Side-chain changes in a minibinder against a bacterial response regulator

A phenylalanine projecting from a helix is the landmark of this site on a bacterial DNA-binding response regulator. Beside it lies a largely hydrophobic surface with charged and polar residues around the edge. A 65-residue minibinder covers the site with its first and third helices and its N-terminal loop.

Target sequence: MITILIVDDQEIVRQGLGIILRAQSDFQVVALAEDGERALELAREHQPDVVLMDIKMPRLNGIQATQKILQASKATQVIILTTFDTDELIFAGIRAGAKGYLLKDAPSQVLTDAIRRVHAGESILNPTVARKMLEEFKRVSQSPITTGRTPSPLLEKLTEREVEILQSMMNGLANKEIGVKLNLAEGTVKNHVSTILAKLHANDRTQAVVNALRQGIVEL

Starting binder: SHTIRINISLPEFRRLMRSFLGEDMDYDLVDAAREYVKQRLYRSEEDFAVFLFELIAEINRAKLQ

Predicted structure:
């Protein structure tokens, strides 16, 4: 049995969620609360496994109640349920420390699945909330998400020999020194360097090294 | 299918975490968390967002204890 506390300031929402959750044989709704202060009292009394917490309540007291409930009970998990609203409310909800963040318009099966998964220790995040977090990441980052260490299109065009030469260029070796290291004539190294510059769209060796580092083709 | 790697500098990661944690965050903990973010492979952008949400929750729990 997963014990559940429902918190929302709208009676019709509390009653509707109660109907949905009581239909599940593994759920027990232990209490309903109309605000954050009452939610904290009932969470202390009932020690529920999962709290469904609306944070868009007057004076935003659901955020404070979430934090206080999590401090008071290490076994209790909170799923935030809210309507889509401003970025500020979304980020405030993320800061609250909950294990789940869903919108109230989620299908009932999504909600009941999320309760089971959060109770099992998973974190659950609605796609809209996830998108807002990713937008913030992209805003602050100069090097956004990359696909593993999958080579760039330019690395896919460089031969194994060209990569070896590029790595030697990054180590500061002149063409003659590269030739000695790799058993190549200096003229052959010059031809490879010219090809590497063209493939990296670089005007000189220094620019080629910088472009390769920026693209993740090579490491220092 | 493919995996995703996150490449974020220390100043960028601190700025990101400041957006979610506020100005009085635990810098030592945040800096350590960045190493885990960088070393992990993610199945998707959404997988990264869930992991980031989890990190924020755990850092906030640690601050409150």
């Amino acid at each position: 049995m997963i014990t559940i506390l429902i918190v929302d300031d709208q009676e019709i929402v509390r009653q509707g969620l109660g109907i949905i959750l009581r239909a599940q044989s593994d759920f027990q709704v232990v209490a309903l609360a109309e605000d954050g202060e009452r939610a904290l009292e009932l969470a202390r009394e009932h020690q529920p496994d999962v709290v469904l917490m609306d944070i868009k309540m007057p004076r935003l007291n659901g955020i404070q109640a979430t934090q206080k409930i999590l401090q008071a009970s290490k076994a209790t998990q909170v799923i935030i349920l809210t309507t889509f609203d401003t970025d500020e409310l979304i980020f405030a909800g993320i800061r609250a420390g909950a294990k789940g963040y869903l919108l109230k318009d989620a299908p009932s099966q999504v909600l009941t699945d999320a309760i089971r998964r959060v109770h099992a220790g998973e974190s659950i995040l609605n796609p809209t909330v996830a998108r807002k977090m990713l937008e913030e990441f992209k805003r602050v980052s100069q090097s956004p998400i990359t696909t593993g260490r999958t080579p760039s299109p330019l690395l896919e065009k460089l031969t194994e020999r060209e990569v070896e030469i590029l790595q030697s260029m990054m180590n500061g070796l002149a063409n003659k020194e590269i030739g000695v290291k790799l058993n190549l004539a200096e003229g052959t190294v010059k031809n490879h360097v010219s090809t590497i510059l063209a493939k990296l769209h670089a005007n000189d060796r220094t620019q080629a090294v910088v472009n390769a580092l920026r693209q993740g083709i090579v490491e220092l | 299918s493919h995996t995703i790697r996150i490449n974020i500098s220390l100043p960028e990661f601190r700025r990101l975490m400041r957006s979610f944690l506020g100005e009085d965050m635990d810098y030592d903990l945040v800096d350590a968390a960045r190493e885990y973010v960088k070393q992990r492979l993610y199945r998707s952008e959404e997988d990264f967002a869930v992991f980031l949400f989890e990190l924020i929750a755990e850092i906030n729990r640690a601050k409150l204890q």

All structures and binding outcomes here are computed estimates, and none has been measured. Each mutant is compared with the reference, the best design so far, which at first is the starting binder.

1. What does L21V do in helix 1, where the binder's leucine only grazes the target's R95? Prediction: The mutant is more likely to bind, by the model, and becomes the reference. Valine grazes R95 too, so little changes locally. In helix 3, however, binder residues N60, L64 and Q65 gain packing against the target's R95, L70 and K74, respectively. The benefit may be indirect, with the shorter side chain letting the binder's helices settle differently.

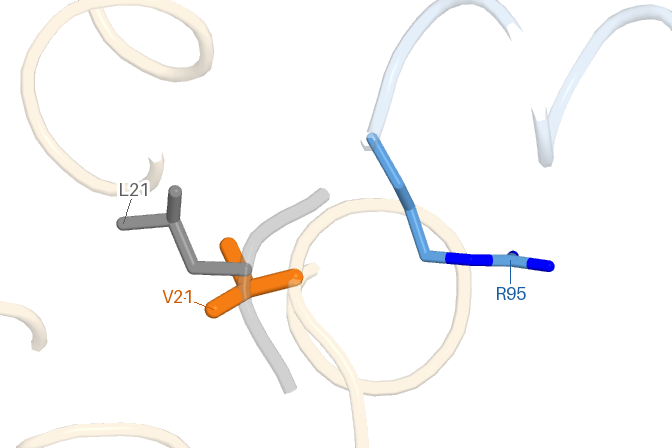
L21V beside the target's R95, with the old side chain in gray, the new one in orange and the target in blue. Each close-up shows one of several predicted models, with close polar atoms joined by dashes; some don't hold up in repeat predictions, and the text doesn't count them.

2. How does I8F fare in the binder's N-terminal loop, where isoleucine rests against the target's F137? Prediction: It is expected to reduce affinity sharply, and the reference stays. The new ring still meets F137, but the binder shifts and loses other contacts, including the backbone hydrogen bond from its T3 to the target's G148. The ring probably needs more room than this spot offers, even though its hydrophobic chemistry suits its neighbor.

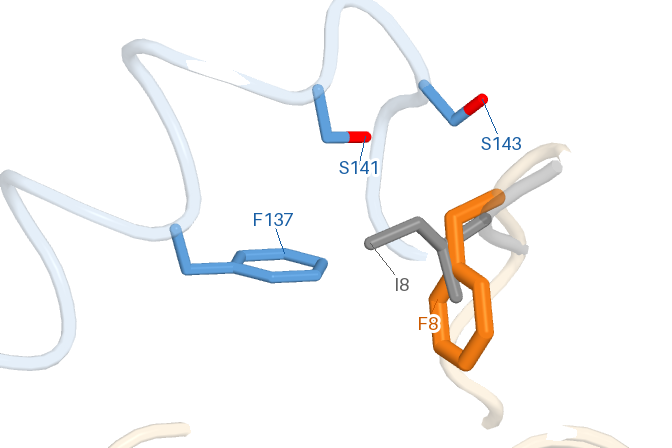
I8F with the target's F137, S141 and S143.

3. What follows from E45K in helix 3, where the binder's glutamate lies against the target's L134 and I145 and forms a salt bridge with K138? Prediction: By the model, binding is less likely, so glutamate is kept. Lysine preserves the packing on L134 and I145, but the salt bridge is gone. The likely cost comes from replacing an attraction to K138 with a pair of nearby positive charges.

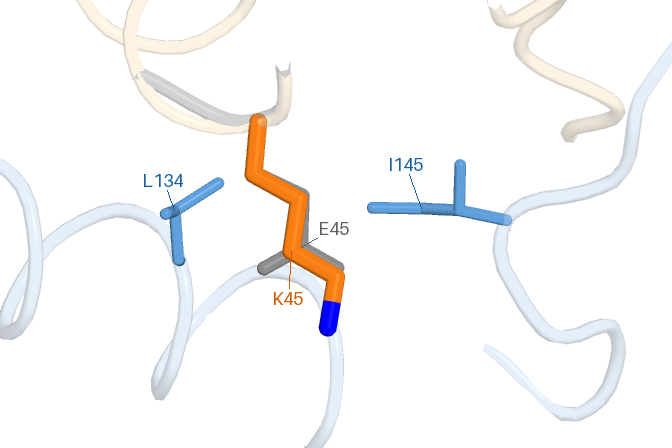
E45K with the target's L134 and I145.

4. What happens with A49E, at a helix 3 alanine that sits against the target's A130 and L134? Prediction: The mutant is far less likely to bind, by the model, and is set aside. It cannot be placed reliably on the target, so its contacts are unknown. A reasonable inference is that glutamate is too long for a space that holds a methyl group, with the further cost of burying a charge among nonpolar residues.

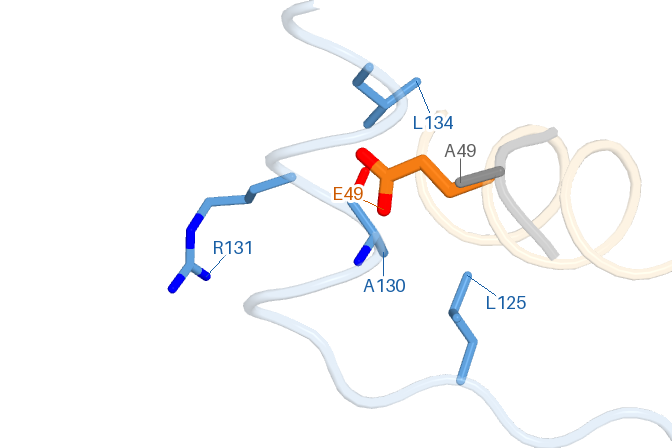
A49E laid onto the reference pose, with the target's L125, A130, R131 and L134.

5. What is the effect of F53A, where the binder's helix 3 ring nestles among the target's I94, A98, K99, G100, Y101, S123, L125 and M133? Prediction: A large loss of affinity is expected, and F53 stays. No dependable bound arrangement emerges for the mutant. The ring fills a pocket built from helix, loop and strand, and alanine would presumably leave most of that pocket empty.

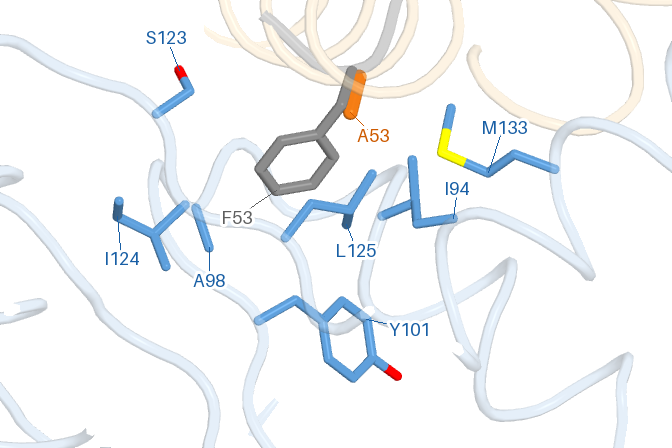
F53A laid onto the reference pose, with target residues including I94, Y101, L125 and M133.

6. How does F48L compare, given that this helix 3 phenylalanine leans on the target's L134 and F137? Prediction: The mutation is expected to reduce affinity and is not carried forward. Leucine keeps L134 and reaches the target's I145, but no longer meets F137. The binder's L52 also loses contact with the target's M133. Hydrophobicity alone seems insufficient here, and the reach and flat face of the ring probably matter.

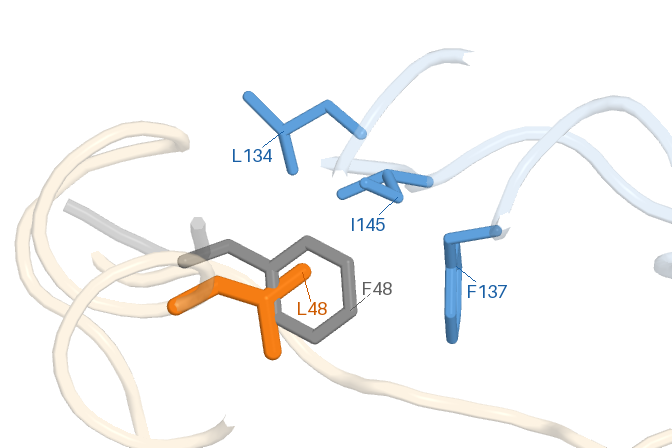
F48L with the target's L134, F137 and I145.

7. What does E12Q do in helix 1, where the binder's glutamate touches the target's S141 and hydrogen-bonds to the backbone of Q142? Prediction: Modelled affinity is about the same, and the reference is unchanged. Glutamine still touches S141 and bonds to that residue's backbone instead. The binder shifts, and its residues T3 to R5 lose contacts with the target. The result suggests that a neutral polar group can stand in for the charge here.

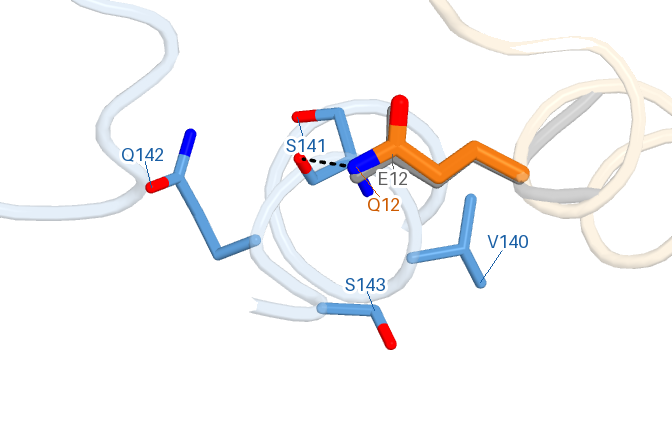
E12Q with the target's V140, S141, Q142 and S143.

8. What comes of I56A, at a helix 3 isoleucine that presses against the target's I94? Prediction: It is expected to enhance affinity, making L21V+I56A the reference. Alanine only brushes I94, and the binder shifts, giving up the hydrogen bond from its T3 and the packing of its L52 and Q65. These lost contacts do not explain the gain. One possibility is that the smaller side chain relieves crowding between helix 3 and the target.

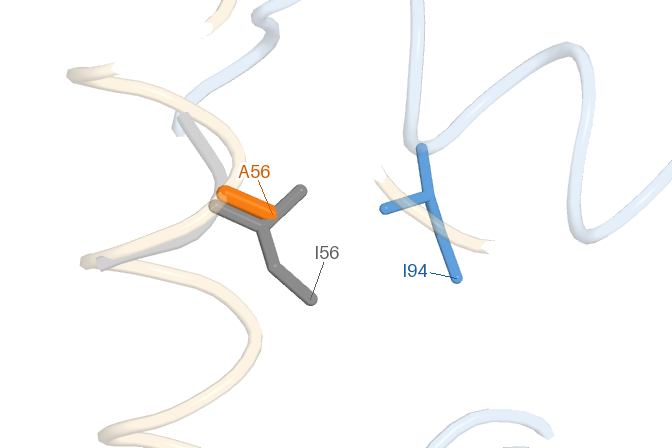
I56A beside the target's I94.

9. How does N60Y fare in helix 3, where the binder's asparagine lies against the target's R95 and hydrogen-bonds to its backbone? Prediction: The model makes this mutant much less likely to bind, so asparagine remains. Tyrosine keeps the R95 interactions, touches the target's A96 and bonds to Q67. Yet the binder moves, and its F53, A57 and L64 lose packing on the target's G100, G97 and Q67, respectively. The bulky ring may gain its own contacts by unseating the rest of the helix.

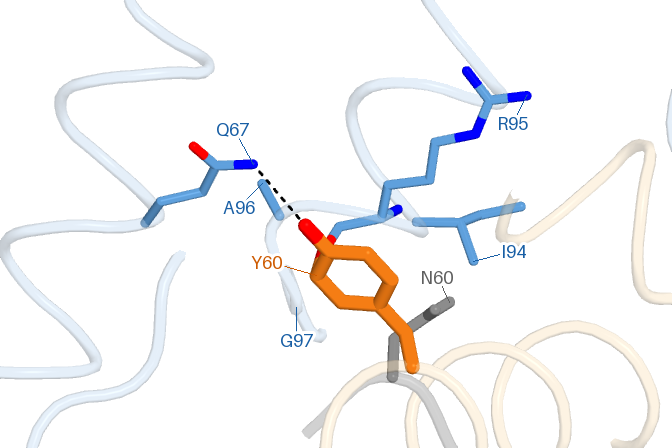
N60Y with the target's Q67, I94, R95, A96 and G97.

10. What happens with I4V, at a binder loop position that has no lasting target contact in the current reference? Prediction: The mutant is about as likely to bind, by the model, and is not adopted. Valine does settle against the target's I145. That contact seems worth little, perhaps because this end of the chain is mobile.

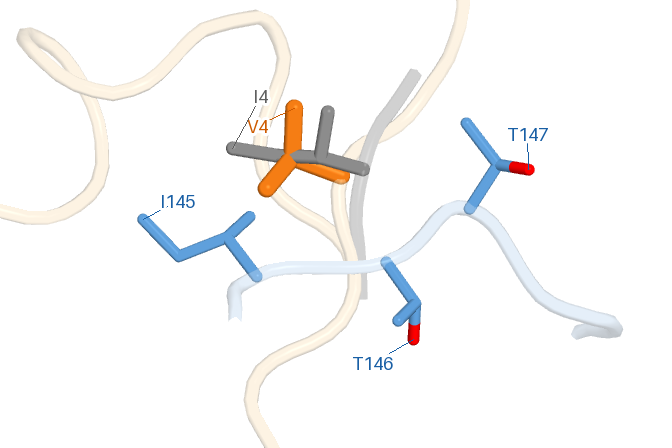
I4V with the target's I145, T146 and T147.

11. What is the effect of I6M, where the binder's loop isoleucine touches the target's F137? Prediction: No appreciable change in affinity is expected, and the reference stands. Methionine also touches F137, although the binder's position shifts. A flexible, unbranched hydrophobic side chain apparently covers this part of the ring about as well as a branched one.

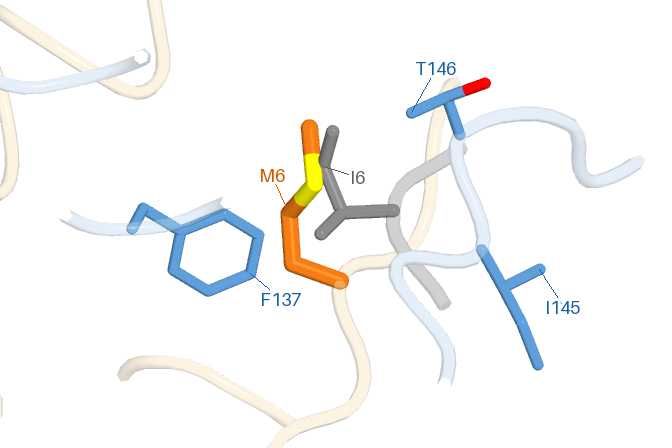
I6M with the target's F137, I145 and T146.

12. What follows from F48G, which removes the binder side chain lying on the target's L134 and F137? Prediction: Expected affinity falls steeply, and F48 is retained. The model finds no trustworthy placement for this mutant. Leucine at this position offers partial packing, whereas glycine offers none and also tends to destabilize helices. Either difference could account for the larger penalty.

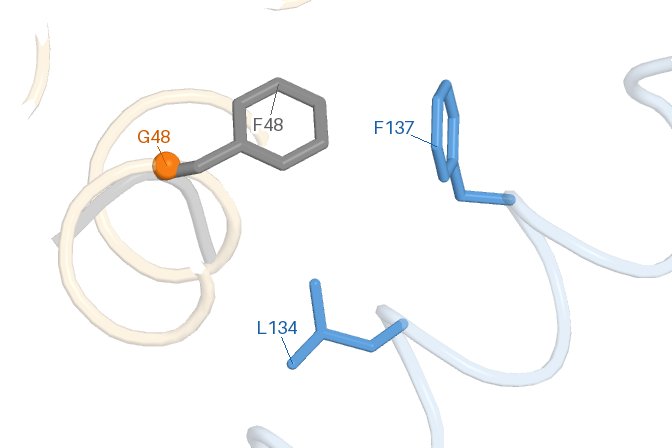
F48G laid onto the reference pose, with the target's L134 and F137.

13. What does Y36K do in the binder's helix 2, where tyrosine makes no consistent contact with the target? Prediction: Binding becomes more likely, by the model, and L21V+I56A+Y36K is now the reference. Lysine also stays clear of the target, but the binder shifts so that its V50 meets the target's S123 and its L52 regains M133. The effect is presumably indirect. Lysine is well suited to helices and to water, and it may alter how helix 2 supports the binding face.

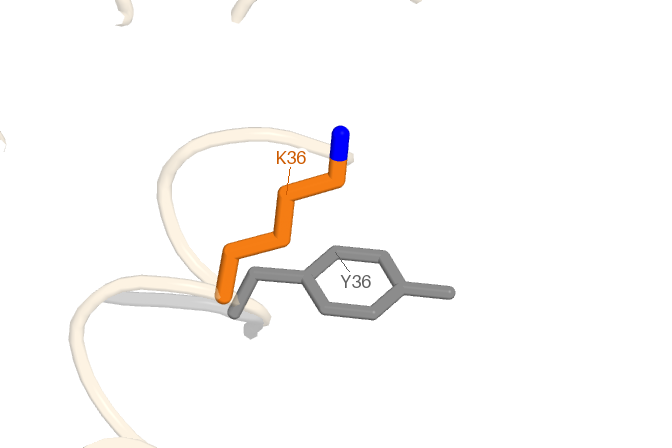
Y36K on the binder, with no target residue near enough to be drawn.

14. How does F53Q compare, with the binder's ring occupying the pocket that includes the target's I94, Y101, L125 and M133? Prediction: It is expected to reduce affinity greatly and is dropped. Glutamine hydrogen-bonds to the target's S123 and the backbone of A98, and still touches Y101, L125 and M133. Packing on I94, K99 and G100 disappears, however, and the binder shifts. Together with F53A, this suggests that the pocket needs nonpolar bulk, for which new hydrogen bonds are a poor substitute.

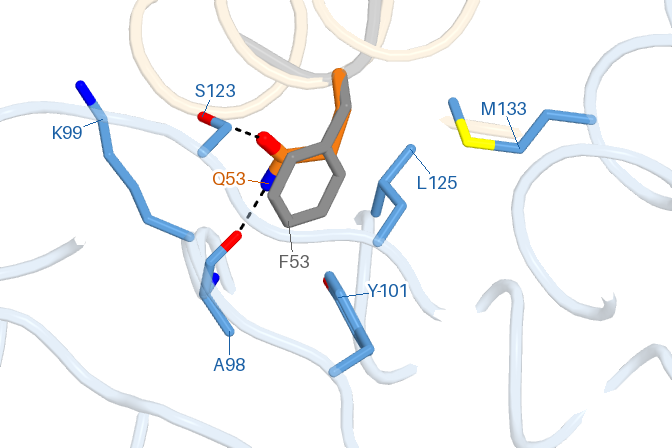
F53Q with the target's A98, K99, Y101, S123, L125 and M133.

15. What comes of S19R in helix 1, where the binder's serine touches the target's F91 and E136, hydrogen-bonds to E136 and bonds through its own backbone to R95? Prediction: The modelled likelihood of binding holds roughly level, so serine stays. In a shifted pose, arginine keeps the packing and the R95 bond and forms salt bridges with the target's E88 and E136. Their benefit may be offset by the cost of pulling charges out of water and restraining a long side chain.

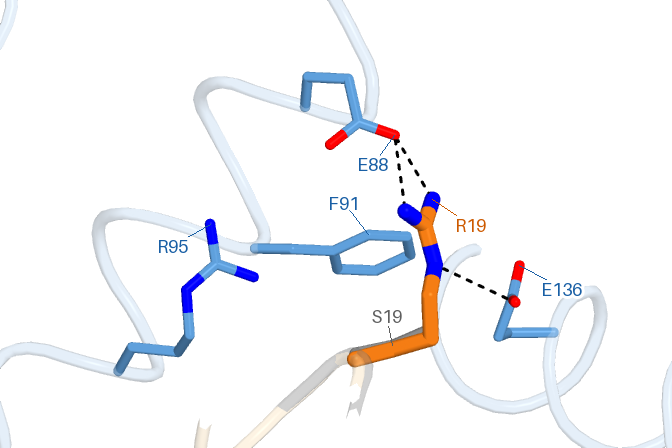
S19R with the target's E88, F91, R95 and E136.

16. What happens with L64K at the end of helix 3, where the binder's leucine rests on the target's Q67 and Q71 and its backbone bonds to Q71? Prediction: Reduced affinity is expected, and leucine is kept. Lysine makes no stable contact with the target. The binder also shifts, and its R15 and R61 lose packing on the target's V140 and K99. Although the glutamines are polar, their carbon chains seem to give leucine a useful surface, whereas lysine probably prefers water.

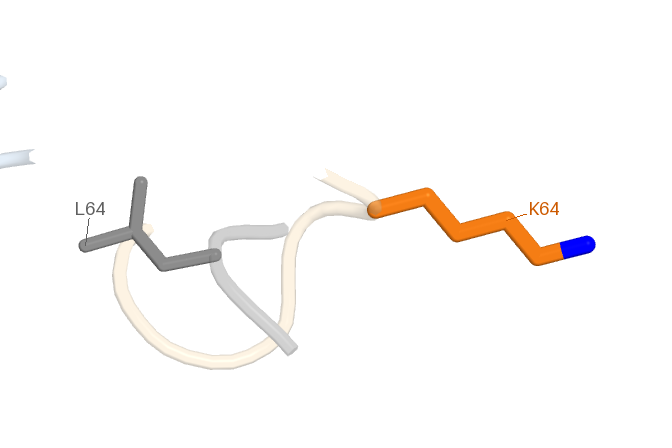
L64K on the binder, with no target residue near enough to be drawn.

17. What is the effect of A49I, where the binder's methyl group meets the target's A130 and L134? Prediction: This mutant is less likely to bind, by the model, and the reference holds. Isoleucine keeps those neighbors and adds the target's M133. Meanwhile the binder's F48 loses the target's L134, and its R15 loses its hold on V140. The extra bulk probably pushes closely fitted helices apart.

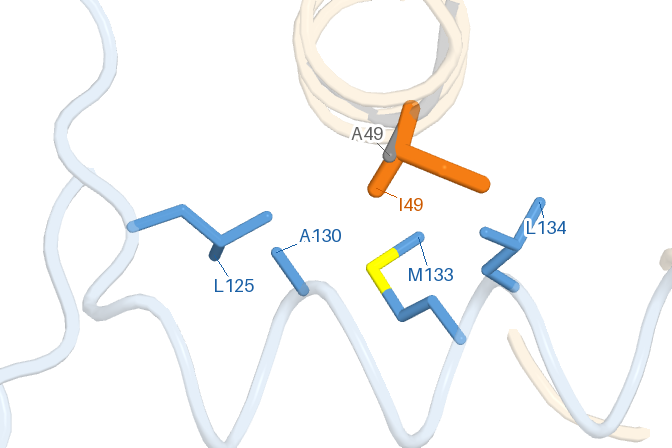
A49I with the target's L125, A130, M133 and L134.

18. How does A49L fare at the same binder alanine, against the target's A130 and L134? Prediction: It is expected to reduce affinity markedly, so alanine stays. Leucine also reaches the target's M133, but the binder shifts. Its E45 loses the salt bridge to K138, and its F48 and V50 lose packing on L134 and S123. Glutamate, isoleucine and leucine all rank below alanine, which points to limited space as their shared problem.

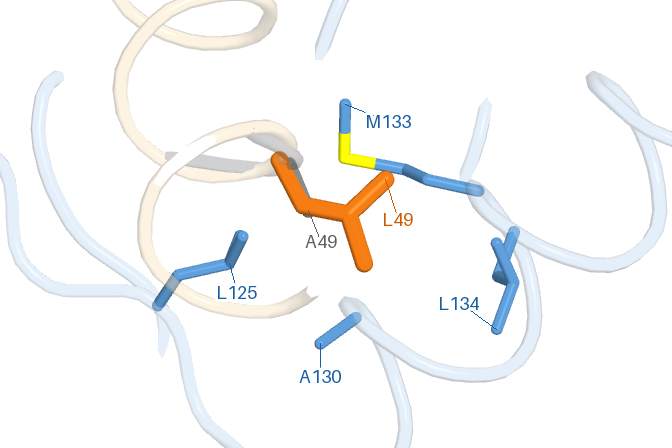
A49L with the target's L125, A130, M133 and L134.

The best design overall is L21V+I56A+Y36K. By the model, it is far more likely to bind than the starting binder, and its interface is predicted with confidence.

Final binder: SHTIRINISLPEFRRLMRSFVGEDMDYDLVDAAREKVKQRLYRSEEDFAVFLFELAAEINRAKLQ

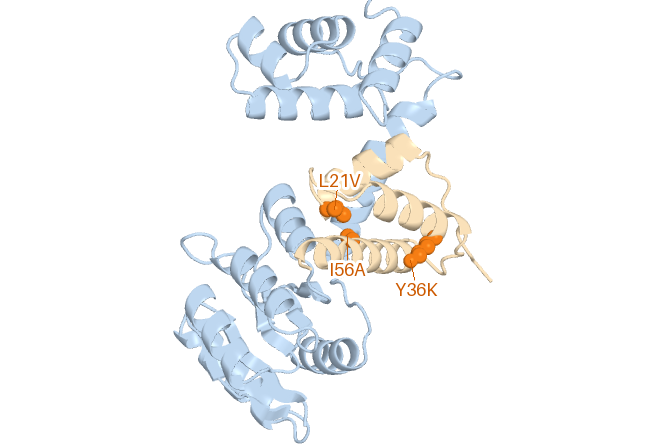
The whole final complex, with the target in pale blue, the binder in pale orange and the side chains that differ from the start as orange spheres.

For this target, the predictions favor an interface carried by the binder's helix 3. It wants a large nonpolar ring at 53 for the pocket around the target's Y101, L125 and M133, another ring at 48 against L134 and F137, and a side chain as small as alanine at 49. An acidic residue at binder position 45 pairs with the target's K138, a compact polar one at 60 meets the backbone of R95, and leucine at 64 covers Q67 and Q71. In helix 1, the binder's L16 and F20 add hydrophobic packing, though no mutant tests them.

The predictions also favor smaller side chains at binder positions 21 and 56 and lysine at 36, none of which makes much direct contact, and they are indifferent to the mutations tried at 4, 6, 12 and 19. They argue against added bulk at 8, 49 or 60, against lysine at 45 or 64, and against giving up the ring at 48 or 53. Extra contacts from one side chain are no sign of improvement when its neighbors lose their fit.